Designing an antibody Fv against a DUF2442 domain-containing protein

The target is a DUF2442 domain-containing protein from Cyanophyceae: MDSYDVGSIMTNSIPIDPDIQQQIDNARHQEEVLEKREPRAKRAWFNPVDNTIEIELKTGVRASFPIHLLQGLQGATSEQLADVEISPSGYGLHWKSLDADLAVPALMSQIFGSRAWMAELERTGQLIKEEV

The starting Fv has heavy (H:) and light (L:) chains, each numbered sequentially: VH: EVQLVESGGGLVQPGGSLRLSCAASGFTFSDYNMSWVRQAPGKGLEWVSVIYINGKTYYADSVKGRFTISRHNSKNTLYLQMNSLRAEDTAVYYCARVDYALDVWGQGTTVTVSS VL: DIVMTQSPSFLSASVGDRVTITCRASQGIYNVLAWYQQKPGKAPKLLIYAANILQSGVPSRFSGSGSGTEFTLTISSLQPEDFATYYCQQDFSTDSLTFGQGTKLEIK

Co-folded model of the target and the binder:
């Protein structure tokens, strides 16, 4: 037996109100558009108070990434971390003084470096927030 | 309607100067990186310069030190100051908006550098 | 700089044909590749960004594929209005936006 589907019930018994149908169609269209849009940065900066890299996406969504998760940024000074640049379309974050690069779509999928780096974070338990 | 309109092209002698303008409308100009791209007669597209929303600028090696990109956000205008012009700078110059790629282009303005 | 190399430089095809244009990057650029169409006397027009995403208003006969260093633009059924020159372009690096040399497509 398949999962419950409200649309199937309505199709079998009761015609959908045209206004409600239009709302459903609009939501599906917006979902399709959003699913096709890869995240890209508009701005990026270092937050020394929280020790995070902050990004603002072109959509206005903001995300914060703790430095200790991000491959290539360990042991960096605040001045080095603050010297982050983004590519013209917002795909990449680049720290020239550290020779470090991160991809914004990868960060938004919680991939903070190479496969080896991610495996090391898992082995050392760094993907689980520690209790104080 | 999102629109970019270039102006300021013309005939200039080698060693001369020109300033190109690009008027933007239909979008929040200060939210986008902006670029100049040129095309010499019968040739392909060549990137010239980019200016970021934070004011950082970058240039193709062929124009570095001679060209200056700038923007005036309250006037919705992008500029390209071209100094020490050479015959090889002869081209149609396009301004373009940078989004996921160069998604909006102007119609271009023609610069001819000739004796 | 990342060098973008297109092939072929010139292509002649008939209406209804399937056409493929290839672009090669001199180093990996992930999916950060765009395709542009330029008709004679007109500004370029964005067709595809992020290697395979159609720009709004572009006909579905256009498609893109590839990642890393090898990319393709495909027109599934060539139309008379597709007579144009096509360019690929990368913006992976912070300080450049390099184009391929272009592919001129003529329609018989």
């Amino acid at each position: 037996m398949d999962s419950y589907d409200v649309g199937s019930i309505m199709t079998n018994s009761i015609p959908i109100d045209p206004d409600i149908q239009q709302q459903i169609d609009n939501a599906r269209h917006q979902e399709e558009v959003l699913e096709k849009r890869e995240p890209r940065a508009k701005r990026a900066w270092f937050n020394p108070v929280d020790n995070t890299i902050e990004i603002e996406l072109k959509t206005g969504v903001r995300a914060s990434f703790p430095i200790h998760l991000l491959q290539g940024l360990q042991g960096a000074t605040s001045e080095q971390l603050a010297d982050v640049e983004i590519s013209p379309s917002g795909y990449g974050l680049h720290w020239k003084s550290l020779d470090a690069d991160l991809a914004v779509p990868a960060l938004m999928s919680q991939i903070f470096g190479s496969r080896a780096w991610m495996a090391e974070l898992e082995r050392t338990g760094q993907l689980i927030k520690e209790e104080v | 309607e999102v629109q970019l309109v270039e102006s300021g092209g013309g005939l200039v002698q080698p060693g001369g100067s020109l300033r190109l303008s690009c008027a933007a409308s239909g979008f929040t100009f200060s939210d986008y990186n902006m670029s100049w791209v040129r095309q010499a007669p019968g040739k392909g597209l060549e990137w010239v310069s980019v200016i970021y929303i934070n004011g950082k600028t970058y240039y193709a090696d062929s124009v570095k030190g001679r060209f200056t990109i700038s923007r005036h956000n309250s006037k919705n205008t992008l500029y390209l100051q071209m100094n020490s012009l050479r015959a090889e700078d002869t081209a149609v110059y396009y301004c373009a908006r940078v989004d996921y790629a160069l998604d909006v282009w102007g119609q271009g303005t023609t610069v001819t550098v000739s004796s | 700089d990342i060098v973008m190399t297109q092939s072929p430089s010139f292509l002649s095809a008939s209406v209804g044909d399937r056409v493929t244009i290839t672009c090669r990057a001199s180093q990996g650029i992930y999916n950060v590749l765009a395709w542009y169409q330029q008709k004679p006397g007109k500004a370029p027009k964005l067709l595809i960004y992020a290697a395979n995403i159609l720009q709004s208003g572009v006909p579905s006969r256009f498609s893109g594929s590839g990642s890393g260093t090898e990319f393709t633009l495909t027109i599934s059924s060539l139309q008379p209005e597709d007579f144009a020159t096509y360019y690929c372009q990368q913006d992976f690096s912070t300080d450049s936006l390099t184009f391929g040399q272009g592919t001129k497509l003529e329609i018989k």

All structures and binding effects described here are predicted by computation, not measured.

What does L:Phe92→Gln do in CDR-L3? Prediction: the variant ranks about level with the starting design, which remains the current lead. The phenylalanine packs against target Tyr91, whereas glutamine makes a backbone hydrogen bond to target His94, and H:Tyr58 gains packing on target Glu85. These changes may offset one another.

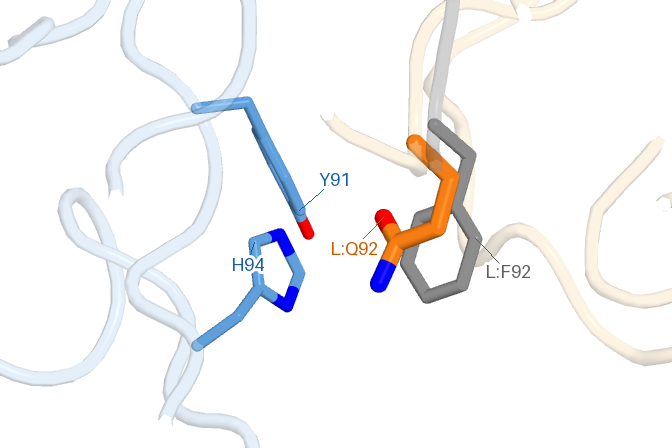
L:Phe92→Gln beside target Tyr91 and His94, with the old side chain gray, the new one orange and target residues blue. Each close-up shows one of several predicted models, with close polar atoms joined by dashes; some don't hold up in repeat predictions, and the text doesn't count them.

How does H:Val98→Ile fare in CDR-H3? Prediction: it ranks higher and becomes the current lead. Valine rests against target Pro88; isoleucine, one carbon larger, also reaches Ser89. Elsewhere, L:Phe92 gains contact with target His94. The extra carbon plausibly improves the fit against the target loop while keeping the position nonpolar.

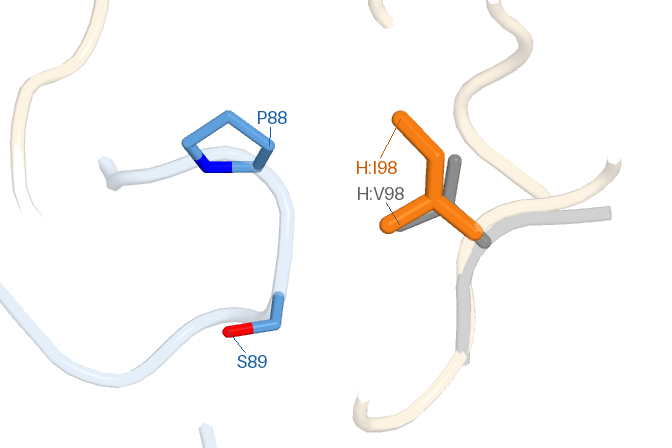
H:Val98→Ile beside target Pro88 and Ser89.

What about H:Asp99→Trp, one position along? Prediction: the ranking hardly moves, and aspartate stays. Its salt bridge to target Lys58 gives way to packing and a backbone hydrogen bond with the same lysine. L:Ile53 picks up target Lys36, but H:Tyr100 loses its hydrogen bond to target Glu38 and L:Phe92 its packing on target His94. The trade appears even.

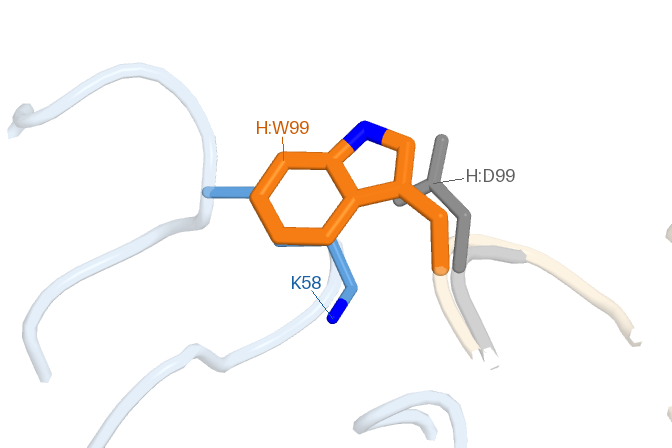
H:Asp99→Trp beside target Lys58.

What follows from H:Tyr52→Asp in CDR-H2? Prediction: this ranks lower than the current lead. Tyrosine lies along target Ile86, Ser87 and Pro88 and hydrogen-bonds to the Ile86 backbone, while aspartate finds no lasting contact. The salt bridge from H:Asp31 to target Lys42 and the hydrogen bond from H:Tyr58 to target Glu85 also go, though L:Thr94 gains packing on target Ile86. A short, charged side chain probably cannot cover this stretch as the ring does.

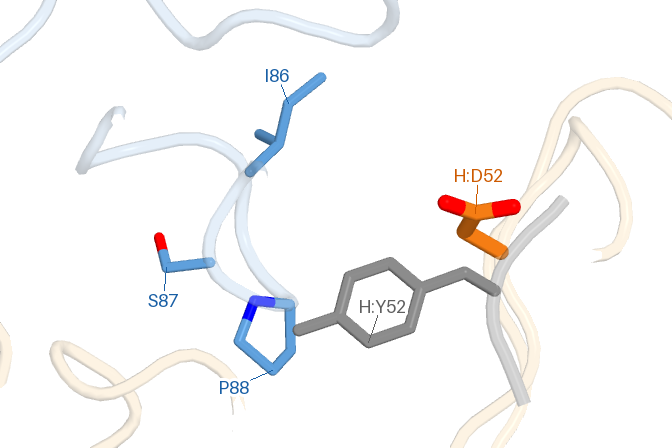
H:Tyr52→Asp with target Ile86, Ser87 and Pro88.

Back in CDR-H3, where does H:Ile98→Tyr land? Prediction: it ranks far lower, so isoleucine stays. Both residues sit against target Pro88 and Ser89, and L:Thr94 adds contact with target Ile86, so the contacts do not explain the drop. One possibility is that the hydroxyl is poorly accommodated.

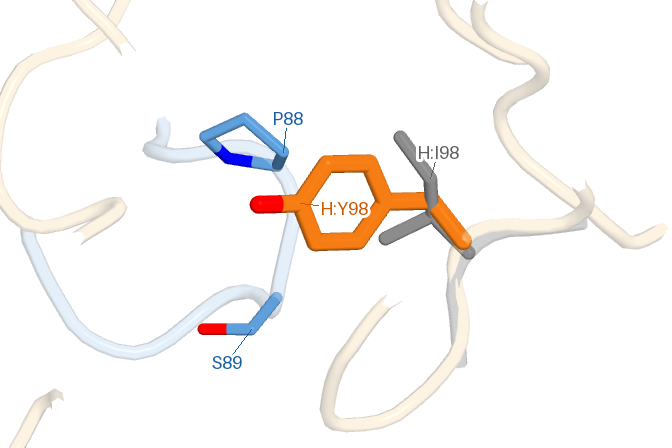
H:Ile98→Tyr with target Pro88 and Ser89.

And H:Ile98→Asp? Prediction: this variant ranks far lower than the current lead. It yields no reliable model of the complex, so its contacts cannot be described. Burying a charge where isoleucine meets target Pro88 and Ser89 would likely be costly.

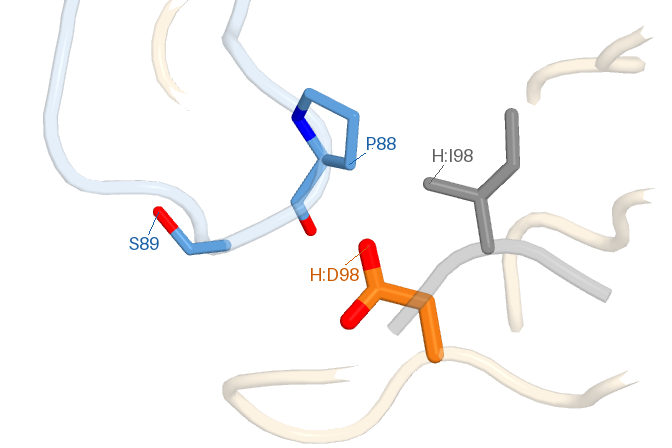
H:Ile98→Asp with target Pro88 and Ser89.

What does H:Ile98→Trp do at the same site? Prediction: it ranks about even with the current lead and is not adopted. Tryptophan keeps target Pro88 but loses Ser89, and H:Asp99 loses its salt bridge to target Lys58. In return, L:Phe92 reaches target Asp101 and L:Thr94 reaches target Ile86. Since so large a ring is tolerated, bulk alone seems not to explain the tyrosine result; polarity or shape may matter more.

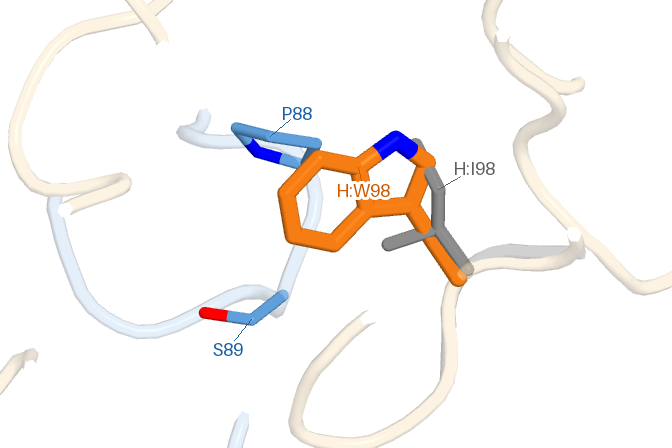
H:Ile98→Trp with target Pro88 and Ser89.

How does the framework substitution L:Tyr49→Gly compare? Prediction: the rank is essentially unchanged, and the current lead stands. Tyrosine only grazes target Arg37, and glycine makes no consistent contact, so there is apparently little at the interface to lose.

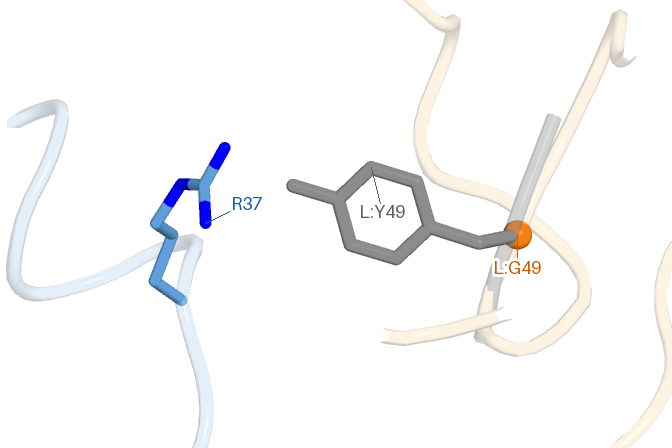
L:Tyr49→Gly near target Arg37.

What happens with L:Thr94→Pro in CDR-L3? Prediction: the variant ranks higher and takes over as the current lead, carrying H:Ile98 with it. Threonine contacts target Glu85 and His94; proline keeps only His94 in this model, and L:Asp95 loses a salt bridge to target Lys96. The contacts therefore do not explain the gain. Proline restricts the backbone and may hold the loop in a suitable shape.

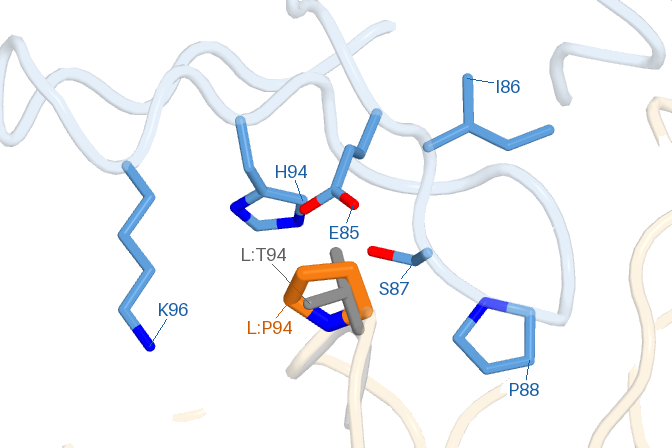
L:Thr94→Pro with target Glu85 through Pro88, His94 and Lys96.

Where does L:Leu97→Tyr, also in CDR-L3, place the design? Prediction: far lower in the ranking, so leucine is retained. Either side chain contacts target Pro88, which leaves the difference unexplained. The space beside that proline may suit a compact aliphatic group better than a long ring with a polar tip.

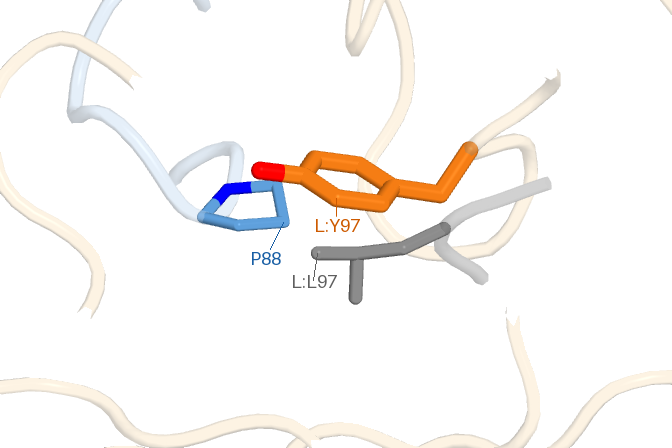
L:Leu97→Tyr beside target Pro88.

What is the effect of L:Asp91→Pro in the same loop? Prediction: it ranks far lower. Aspartate packs against target Pro88 and hydrogen-bonds to both the backbone and side chain of Ser89. Proline touches Ser89 and bonds to it through its own backbone, but leaves Pro88. H:Tyr52 also loses packing on target Ile86 and Ser87, as does H:Ile98 on Ser89. New contacts from H:Asp99 and L:Tyr49 to target Arg37 seem unable to make up for this disturbed fit.

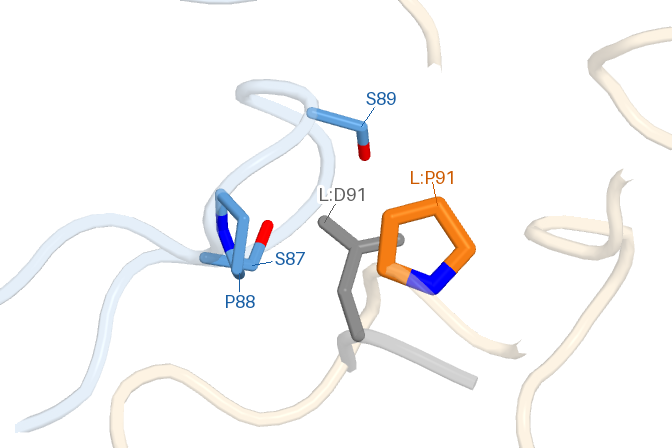
L:Asp91→Pro with target Ser87, Pro88 and Ser89.

How does L:Tyr30→Ile fare in CDR-L1? Prediction: the substitution ranks lower and is dropped. Both residues pack against target Tyr91, so the contacts alone give no reason. A broad aromatic face may match the target's ring better than a branched side chain does.

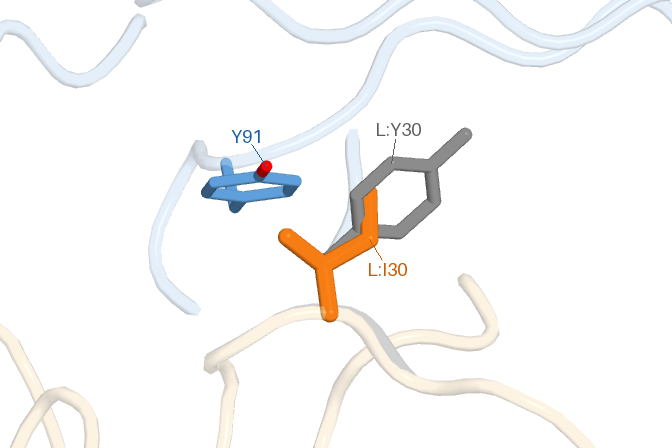
L:Tyr30→Ile beside target Tyr91.

Returning to CDR-L3, what about L:Asp91→Ser? Prediction: it ranks lower than the current lead. Serine keeps the packing on target Pro88 but loses the hydrogen bonds to Ser89. H:Tyr52 no longer packs against target Ile86, nor H:Ile98 against Ser89. Together with the proline variant, this suggests that the carboxylate helps seat the target loop against both chains.

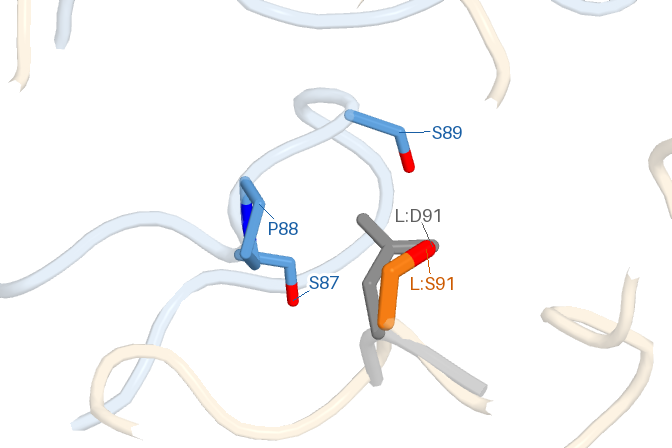
L:Asp91→Ser with target Ser87, Pro88 and Ser89.

What comes of L:Phe92→Tyr, next door? Prediction: this ranks higher and joins H:Ile98 and L:Pro94 in the current lead. Before and after, the ring lies against target Tyr91 and His94 while the backbone hydrogen-bonds to target Ser87 and His94. No new contact accounts for the gain. With glutamine tolerated earlier, the site may be partly exposed and suit a ring with a polar tip.

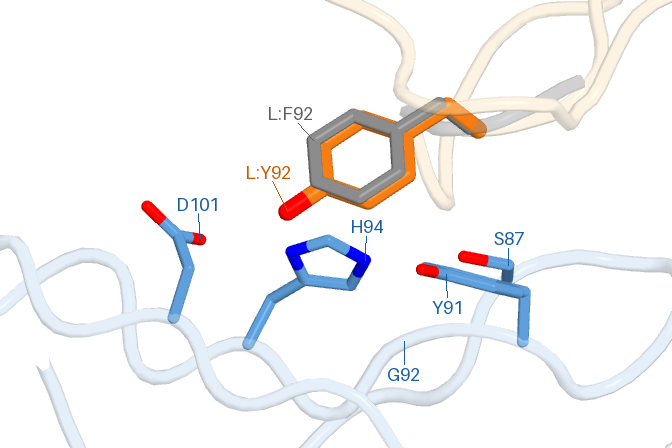
L:Phe92→Tyr with target Ser87, Tyr91, Gly92, His94 and Asp101.

What does H:Asn33→Gln do in CDR-H1? Prediction: the two designs rank about the same, and asparagine stays. Its hydrogen bond to the backbone of target Pro88 disappears, as the longer glutamine only brushes target Lys42, Ile86 and Pro88. H:Ile53 also loses contact with target Arg43. Neither lost interaction appears decisive.

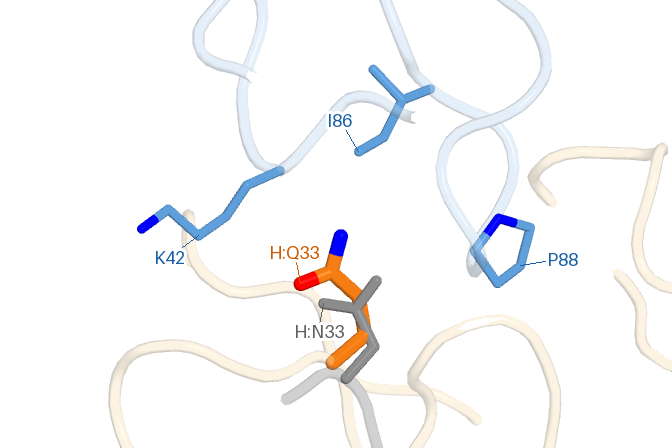
H:Asn33→Gln with target Lys42, Ile86 and Pro88.

How does L:Asn31→Trp compare in CDR-L1? Prediction: the variant ranks far lower and is set aside. Like asparagine, tryptophan hydrogen-bonds to target Glu38, and it adds packing on target Glu38, Tyr91 and Pro105. However, L:Tyr92 loses its backbone hydrogen bond to target Ser87. The large ring may push the light chain out of its preferred position, despite touching more of the target.

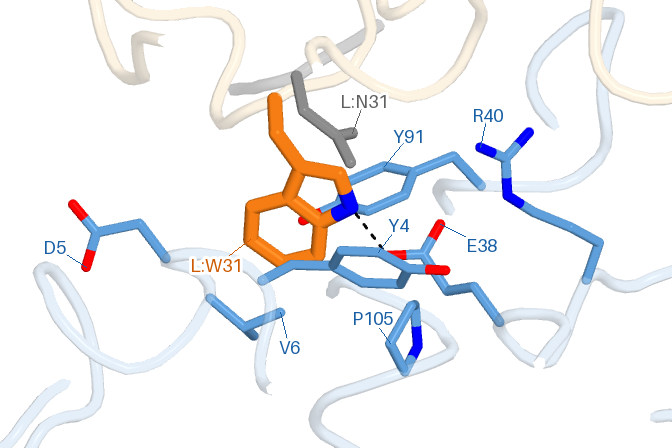
L:Asn31→Trp among target residues including Glu38, Arg40, Tyr91 and Pro105.

The best design overall is H:Val98→Ile + L:Thr94→Pro + L:Phe92→Tyr, which ranks far higher than the start and has a confidently predicted interface: VH: EVQLVESGGGLVQPGGSLRLSCAASGFTFSDYNMSWVRQAPGKGLEWVSVIYINGKTYYADSVKGRFTISRHNSKNTLYLQMNSLRAEDTAVYYCARIDYALDVWGQGTTVTVSS VL: DIVMTQSPSFLSASVGDRVTITCRASQGIYNVLAWYQQKPGKAPKLLIYAANILQSGVPSRFSGSGSGTEFTLTISSLQPEDFATYYCQQDYSPDSLTFGQGTKLEIK

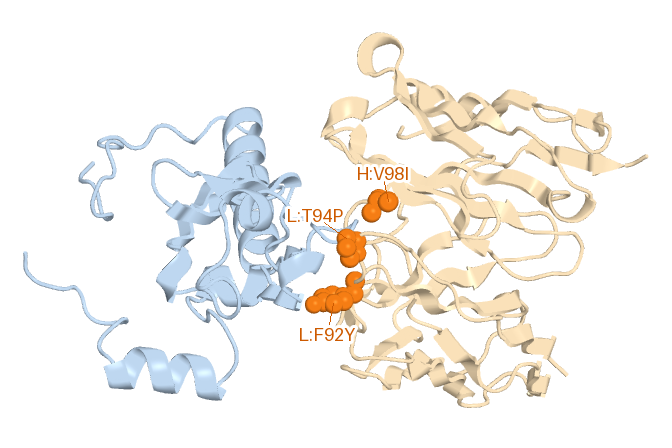
The final complex, with the target pale blue, the binder pale orange and the side chains that differ from the start as orange spheres.

The predictions favor a binder that closes both chains around the target's Glu85 to Tyr91 loop, centered on Pro88. They favor tyrosine at H:52 to cover the loop and bond to its backbone, aspartate at L:91 to hydrogen-bond with target Ser89, and aliphatic packing from isoleucine at H:98 and leucine at L:97. Tyrosines are preferred at L:30 and L:92 against target Tyr91, proline at L:94 beside target His94, and the small, polar asparagine at L:31 facing target Glu38.

Around this center, the modelled salt bridges join H:Asp31, H:Lys56 and H:Asp99 to target Lys42, Glu85 and Lys58, respectively. Positions H:99, H:33 and L:49 each tolerate the one substitution tried. The predictions argue against aspartate at H:52 or H:98, tyrosine at H:98 or L:97, proline or serine at L:91, isoleucine at L:30 and tryptophan at L:31. They favor small refinements of fit around the central loop over bulk added for more contact.